Mutating an antibody Fv against a bacterial carrier domain

The surface we are looking at is largely helical and rich in charged side chains. It takes in the N-terminus, the first helix, the loop that follows and part of a later helix of our target, a bacterial carrier domain-containing protein.

Here is the target: MNKKKFLNEIEEIIEVDAETLSGDELLEDLEDWDSLAVMGFIAMVDRQFSMTLDAEKIGQCKSVNDLCGLLGDKVSK

And here is the starting Fv: VH: EVQLQESGAELVRPGTSVKMSCKAAGYTFTDKAIGWVKQRPGHGLEWIGDIDPEDGEINYNEKFKGKATLTADTSSSTAYMQLSSLTSEDSALYYCARQKSSYIDAFDYWGQGTLVTVSA VL: DIVMTQSPASLSASVGETVTITCRASENIIKYLTWYQQKQGKSPQLLVYNAKNLEEGVPSRFSGSGSGTQFSLKINSLQPEDFGSYYCQHDVDDPLTFGTGTKLEIK

Predicted starting complex, target first:
Amino acid sequence: MNKKKFLNEIEEIIEVDAETLSGDELLEDLEDWDSLAVMGFIAMVDRQFSMTLDAEKIGQCKSVNDLCGLLGDKVSK
Amino acid sequence: EVQLQESGAELVRPGTSVKMSCKAAGYTFTDKAIGWVKQRPGHGLEWIGDIDPEDGEINYNEKFKGKATLTADTSSSTAYMQLSSLTSEDSALYYCARQKSSYIDAFDYWGQGTLVTVSA
Amino acid sequence: DIVMTQSPASLSASVGETVTITCRASENIIKYLTWYQQKQGKSPQLLVYNAKNLEEGVPSRFSGSGSGTQFSLKINSLQPEDFGSYYCQHDVDDPLTFGTGTKLEIK
Repeated sequence: MNKKKFLNEIEEIIEVDAETLSGDELLEDLEDWDSLAVMGFIAMVDRQFSMTLDAEKIGQCKSVNDLCGLLGDKVSK
Repeated sequence: EVQLQESGAELVRPGTSVKMSCKAAGYTFTDKAIGWVKQRPGHGLEWIGDIDPEDGEINYNEKFKGKATLTADTSSSTAYMQLSSLTSEDSALYYCARQKSSYIDAFDYWGQGTLVTVSA
Repeated sequence: DIVMTQSPASLSASVGETVTITCRASENIIKYLTWYQQKQGKSPQLLVYNAKNLEEGVPSRFSGSGSGTQFSLKINSLQPEDFGSYYCQHDVDDPLTFGTGTKLEIK
């Protein structure tokens, strides 16, 4: 999946406008990145990639790019 | 109304280069990427690449690297494609097309096509 | 590269019939499938993006469906202006690739 499409999936979870995220954002600075958003992210990754992420790994991420990194080569660029 | 106006047909010799244009109207040119698509009978549609006029970012299909060069001129709202070292395989109809968004690479508006004929 | 295969390659149908065109991807493209119509001597026109989203101004007799590797375009109550070629395209990753095409002829 192209990175911009993956970023748009995250934008939909946290309900911000499309083309808002660049990947460099710190998760602590995203007001809407809460435990509900984390559950939504886990569900999205499971649905779209058939991958099971746990909340502990997600909690270790600092930036939006770190979230992309959890997917490895399944998110390109 | 969004319009993409392509340059006229080209009759050229093998080994030469050709540069075609795609003039955009009816929207802010820097808001949307411009893609280029090749169409030949029996070969369908092939994506060549795209250019984002805002930052100059270019993505090429690996098959067209070294063949096609994409540029854009924001002052004239015009995208360009140059084809180099022309052969008979380059004889085709070439479209420019506008990308719907940065995360939807569907093409919502297309030019009328530039016909390139490479003849000895 | 992801190979997009369309079926049938051609079909003929009468005005008022309902037809379905299919597109198969060689890899999972999730929802990132686009349909175009190309009338004879004209540029392609966007019909559907993200598998099922109808582009503005496209008649509601067109509908897209599917996910993963199998997708369909359905045309209800075929009209004379619907003849031409139909192409699918994926945009999940680069390179973008187009389907083999389906030619629809009206009897």

The structures are modeled, and every verdict on binding is a prediction drawn from them, with nothing measured. Numbering runs sequentially along each chain, and binder residues are marked VH or VL.

At the outset, target Lys5 lies among VH Asp105, VL Asp91 and VL Tyr32. The third VH loop reaches target Glu19, while the third VL loop runs along target Met1 and Asn2.

1. We begin with VL Asp91 to Trp, and the predicted effect is strongly negative. The aspartate forms a salt bridge and a backbone hydrogen bond with target Lys5. The mutant cannot be placed reliably, but a bulky, neutral indole cannot supply that charge pairing, which probably matters. The starting design remains the running best.

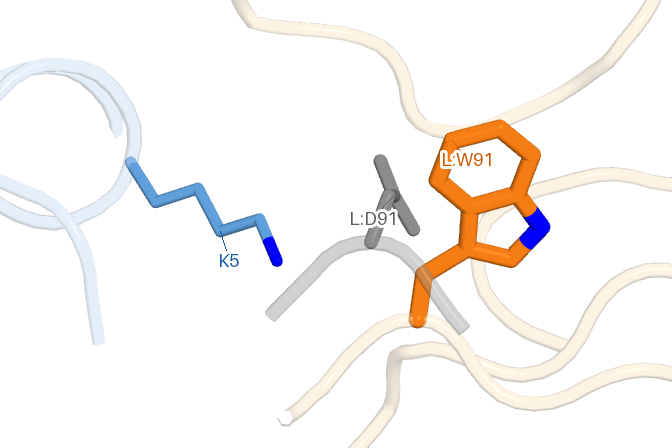
VL Asp91 to Trp beside target Lys5, with the old side chain in gray, the new one in orange and the target in blue. Throughout, dashed lines are the polar contacts of just the one model drawn; only those that persist from model to model count as bonds in the text.

2. Next comes VL Tyr32 to Glu, with a strongly negative predicted effect. The tyrosine rests against target Met1 and Lys5 and hydrogen-bonds to target Glu9. The new arrangement is uncertain, though glutamate plausibly gives up the ring's packing and sets one acid beside another.

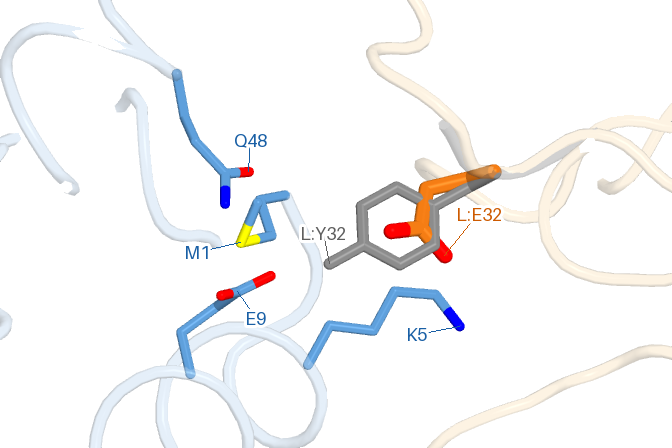
VL Tyr32 to Glu, overlaid on the earlier design's pose, with target Met1, Lys5, Glu9 and Gln48.

3. This design combines VH Ser102 to Lys, VL Val92 to Ile and VL Asp93 to Asn. Its predicted effect is negative. In the running best, the serine hydrogen-bonds to target Glu19, the valine pairs backbones with target Asn2, and the aspartate hydrogen-bonds to target Met1, Asn2 and Ser76. Without a dependable structure, we cannot say which mutation costs us.

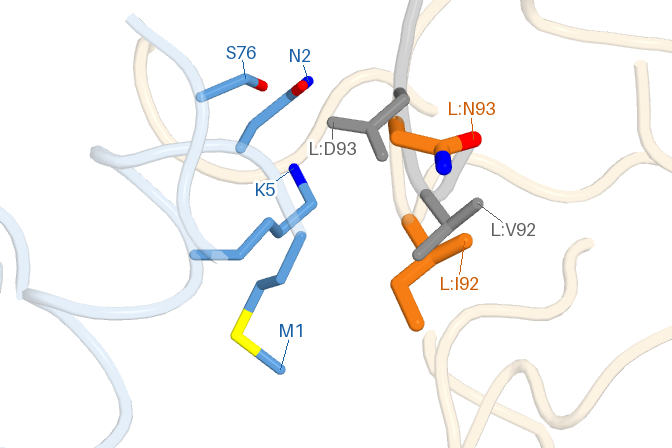
VL Asp93 to Asn and VL Val92 to Ile near target Met1, Asn2, Lys5 and Ser76.

4. For VH Asp105 to Glu, VL Ile30 to Phe and VL Asp91 to Trp together, the predicted effect is strongly negative. Both aspartates originally pair with target Lys5, and the isoleucine leans on target Gln48. The new contacts are unresolved. The tryptophan was damaging alone and could account for this, so we learn little about its companions.

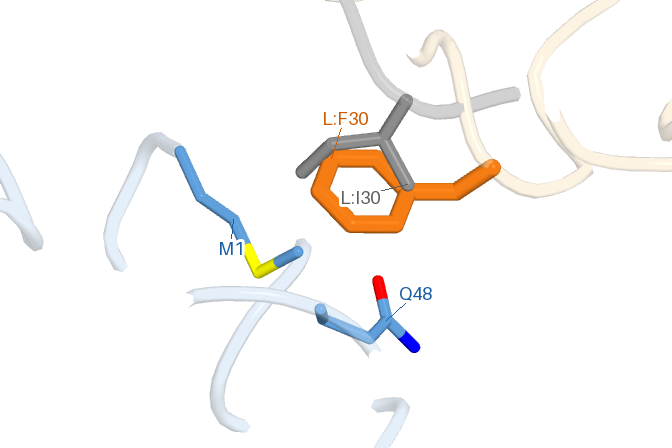
VL Ile30 to Phe with target Met1 and Gln48.

5. Now take VH Ser102 to Thr: the predicted effect is negative. Serine holds target Glu19 through both backbone and side chain. Threonine keeps a hydroxyl, but its branch may crowd the loop. That is only a guess, since the mutant has no trustworthy placement.

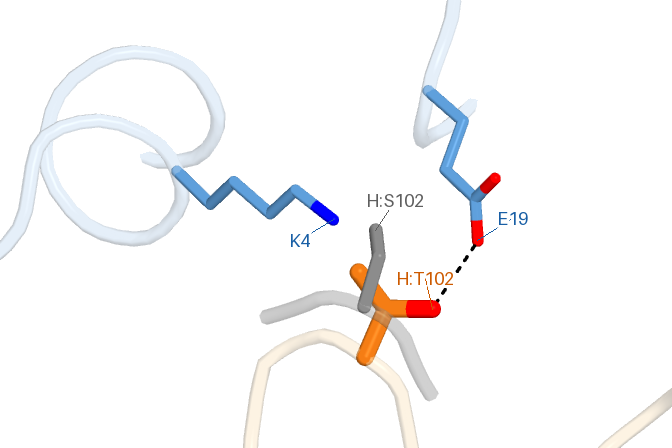
VH Ser102 to Thr with target Lys4 and Glu19.

6. We turn to VH Ser101 to Thr, VL Ile30 to Leu and VL Asp91 to Tyr, whose joint predicted effect is negative. Beforehand, the serine only grazes target Glu19, and the isoleucine meets target Gln48. Losing the aspartate's salt bridge to target Lys5 is again a likely cause, though it is not isolated and the new geometry is unclear.

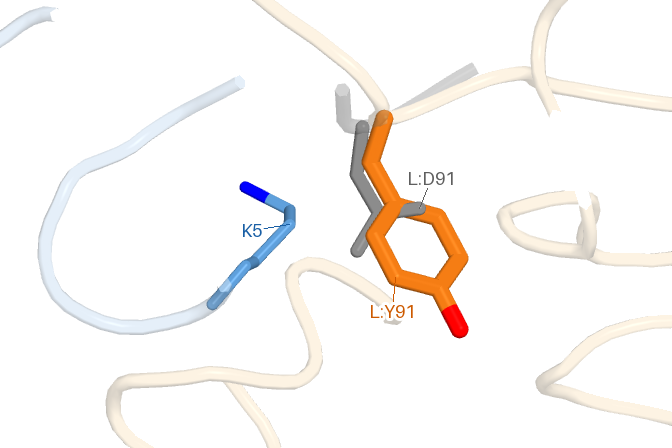
VL Asp91 to Tyr beside target Lys5.

7. Here we have VH Ser102 to Lys, VH Tyr103 to Arg and VL Asp93 to Asn. The predicted effect is positive, and this becomes the running best. The tyrosine lay against target Lys4, Asn8, Ala18 and Glu19. Arginine keeps most of that and adds target Leu7, a salt bridge to target Glu11 and a hydrogen bond to the backbone of target Leu21. The lysine retains the backbone bond to target Glu19, while the asparagine loses the aspartate's hydrogen bonds. Elsewhere, VH Asp105 gains a salt bridge to target Lys4, and VL Lys31 one to target Glu12. The arginine is a tempting explanation, as the other two mutations also appeared in design 3, but no design isolates it.

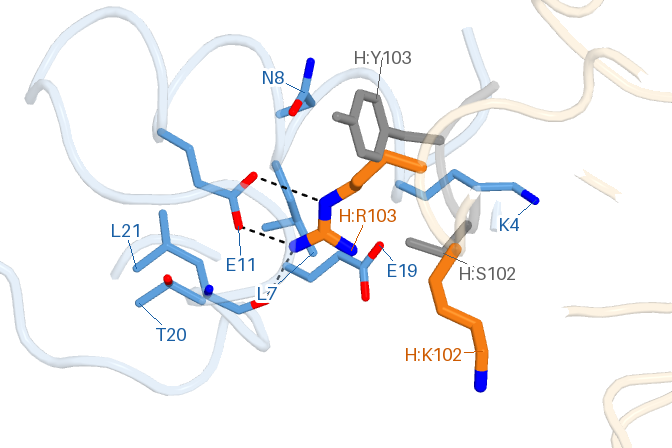
VH Tyr103 to Arg and VH Ser102 to Lys among target Lys4, Leu7, Asn8, Glu11, Glu19 and Leu21.

8. On that background, VL Asp94 to Tyr has a positive predicted effect, and we carry it forward. The aspartate hydrogen-bonded to target Asn2. Tyrosine lies against that residue and reaches target Lys4 with a hydrogen bond, so a larger side chain with a polar tip seems to suit this spot.

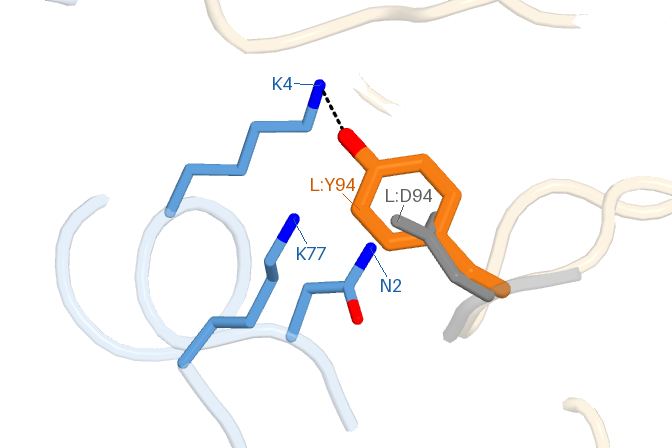
VL Asp94 to Tyr with target Asn2, Lys4 and Lys77.

9. With VL Asn93 to Ile, the predicted effect is about neutral, and the running best stands. A glancing contact with target Asn2 gives way to packing against target Met1, which apparently adds little.

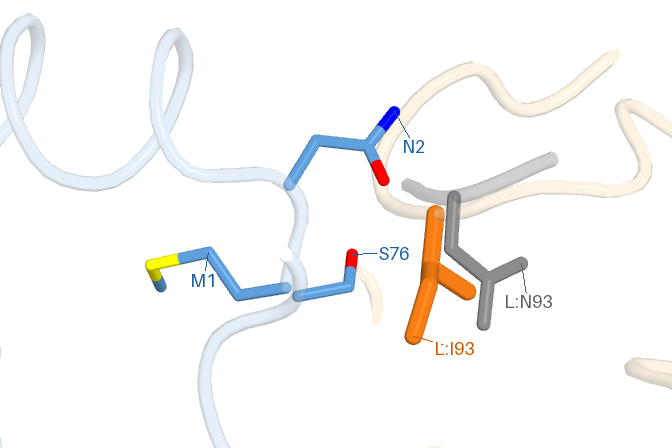
VL Asn93 to Ile with target Met1, Asn2 and Ser76.

10. Consider VH Lys102 to Asn, VL Lys31 to Tyr and VL Tyr94 to Asn. The predicted effect is strongly negative. VH position 102 keeps its contacts with target Glu19. VL position 31, however, trades a salt bridge with target Glu12 for packing and a hydrogen bond at target Glu9, and VL position 94 nearly loses touch with the target. The VL losses look the likelier causes, but we cannot separate them.

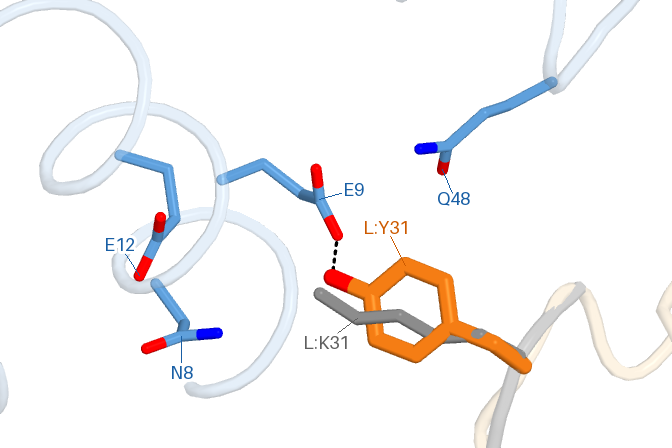
VL Lys31 to Tyr with target Asn8, Glu9, Glu12 and Gln48.

11. Together, VH Ile58 to Tyr, VH Ile104 to Gln and VL Tyr32 to Asp give a negative predicted effect. Neither VH position has much contact before or after. The aspartate still meets target Lys5 but loses target Met1 and the hydrogen bond to target Glu9, and VH Arg103 loses its backbone bond to target Lys5. As in design 2, an acid seems a poor substitute for this ring.

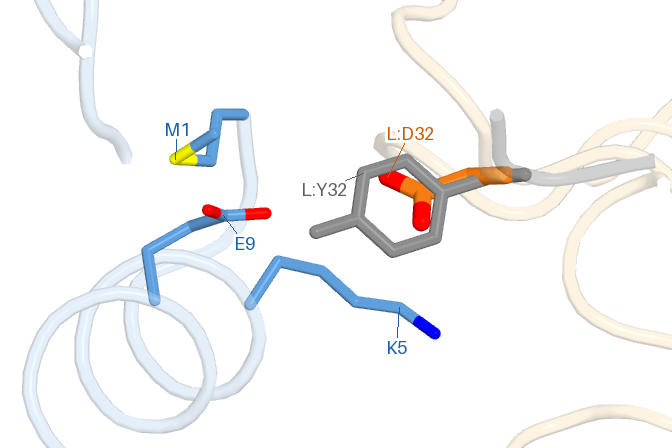
VL Tyr32 to Asp with target Met1, Lys5 and Glu9.

12. Next is VL Ile30 to Gly. The predicted effect is positive, giving a new running best. Most of this position's contact with target Gln48 disappears, yet VL Asn28 gains a hydrogen bond to the backbone of target Arg47, and VH Glu57 forms a salt bridge with target Lys77. Perhaps removing the side chain lets the loop, and the whole Fv, settle differently.

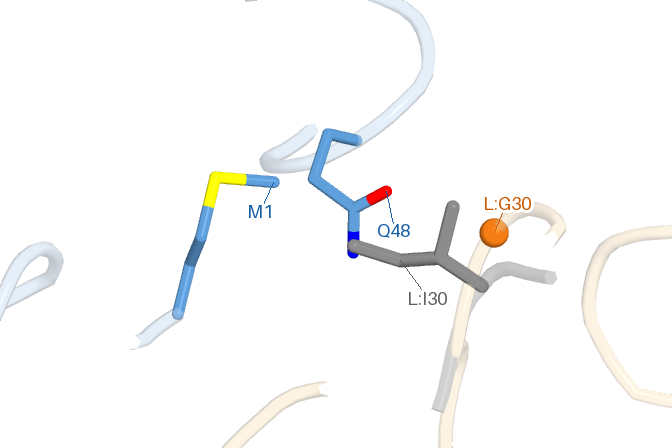
VL Ile30 to Gly with target Met1 and Gln48.

13. When we take VH Arg103 to Glu, the predicted effect is strongly negative. The salt bridge to target Glu11 and the bond to target Leu21 vanish, and the new carboxylate sits close to target Glu11 and Glu19. Some packing survives, so charge repulsion is the natural reading.

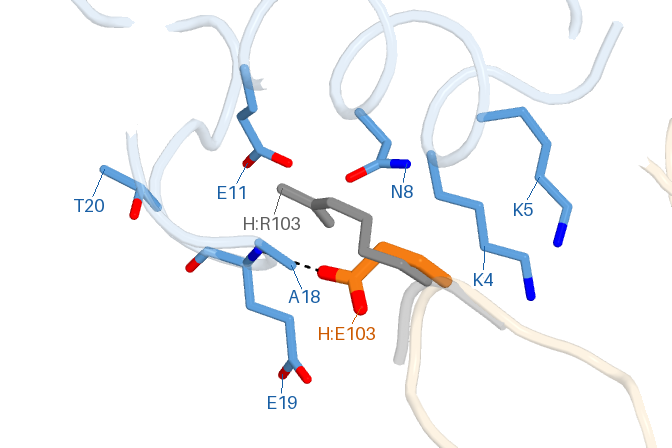
VH Arg103 to Glu among target Lys4, Lys5, Asn8, Glu11, Ala18 and Glu19.

14. For VH Asp105 to Arg, we get a strongly negative predicted effect. The aspartate bridges target Lys4 and Lys5. We have no reliable picture of the mutant, but arginine would presumably turn both attractions into repulsion.

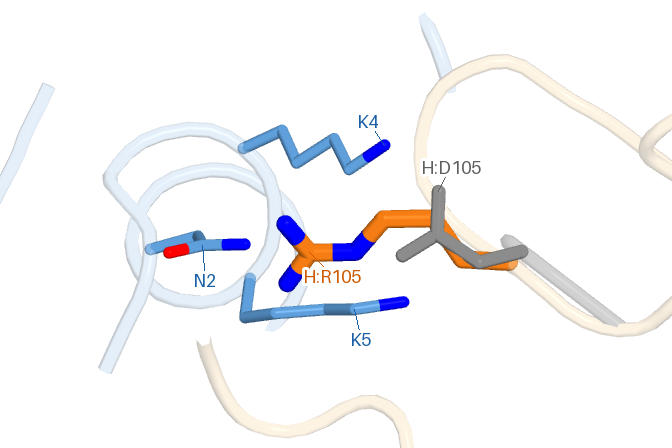
VH Asp105 to Arg, overlaid on the earlier design's pose, with target Asn2, Lys4 and Lys5.

15. Changing VL Asn93 to Gln has essentially no predicted effect, so asparagine stays. Glutamine keeps the packing against target Met1 and adds a hydrogen bond to its backbone. VL Tyr94 gains a backbone bond to target Asn2, while VH Glu57 loses packing against target Lys77, and these shifts may cancel.

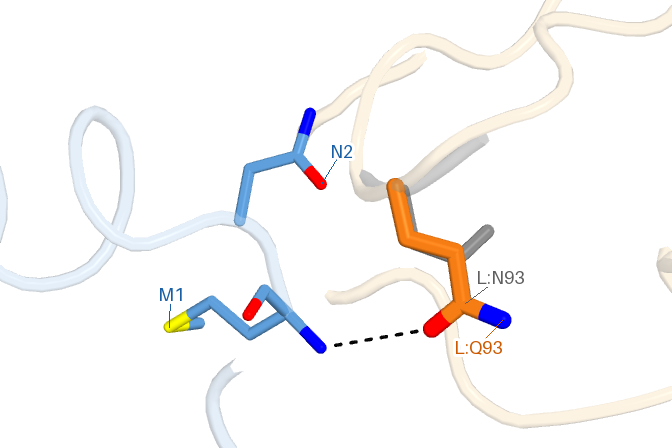
VL Asn93 to Gln with target Met1 and Asn2.

The overall best is design 12, which carries VH Ser102 to Lys, VH Tyr103 to Arg, VL Ile30 to Gly, VL Asp93 to Asn and VL Asp94 to Tyr. Against the start, the predicted effect is strongly positive, with moderate confidence in the modeled interface.

Here is its sequence: VH: EVQLQESGAELVRPGTSVKMSCKAAGYTFTDKAIGWVKQRPGHGLEWIGDIDPEDGEINYNEKFKGKATLTADTSSSTAYMQLSSLTSEDSALYYCARQKSKRIDAFDYWGQGTLVTVSA VL: DIVMTQSPASLSASVGETVTITCRASENIGKYLTWYQQKQGKSPQLLVYNAKNLEEGVPSRFSGSGSGTQFSLKINSLQPEDFGSYYCQHDVNYPLTFGTGTKLEIK

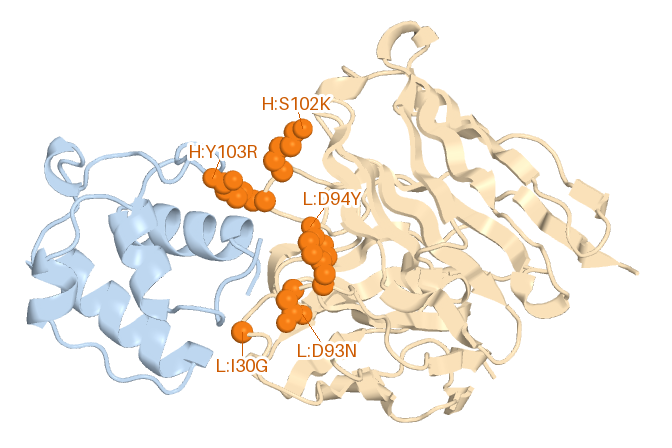
The whole final complex, with the target in pale blue, the binder in pale orange and the side chains that differ from the start as orange spheres.

So what does this target want? Above all, the predictions favor matching the charges along its first helix. Target Lys4 and Lys5 call for aspartate at VH 105, with another at VL 91 for target Lys5. Target Glu11 suits a long, positive arginine at VH 103, and target Glu12 appears to suit lysine at VL 31.

Around those pairs, the predictions favor tyrosines at VL 32 and VL 94, against target Lys5 and Asn2 respectively, and glycine at VL 30. VH 102 and VL 92 supply backbone hydrogen bonds, with less clear side-chain preferences, while VL 93 accepts asparagine, isoleucine or glutamine about equally. The changes to avoid, on these predictions, are charge reversal at VH 103 or VH 105, an aromatic ring at VL 91, an acid at VL 32 and threonine at VH 102.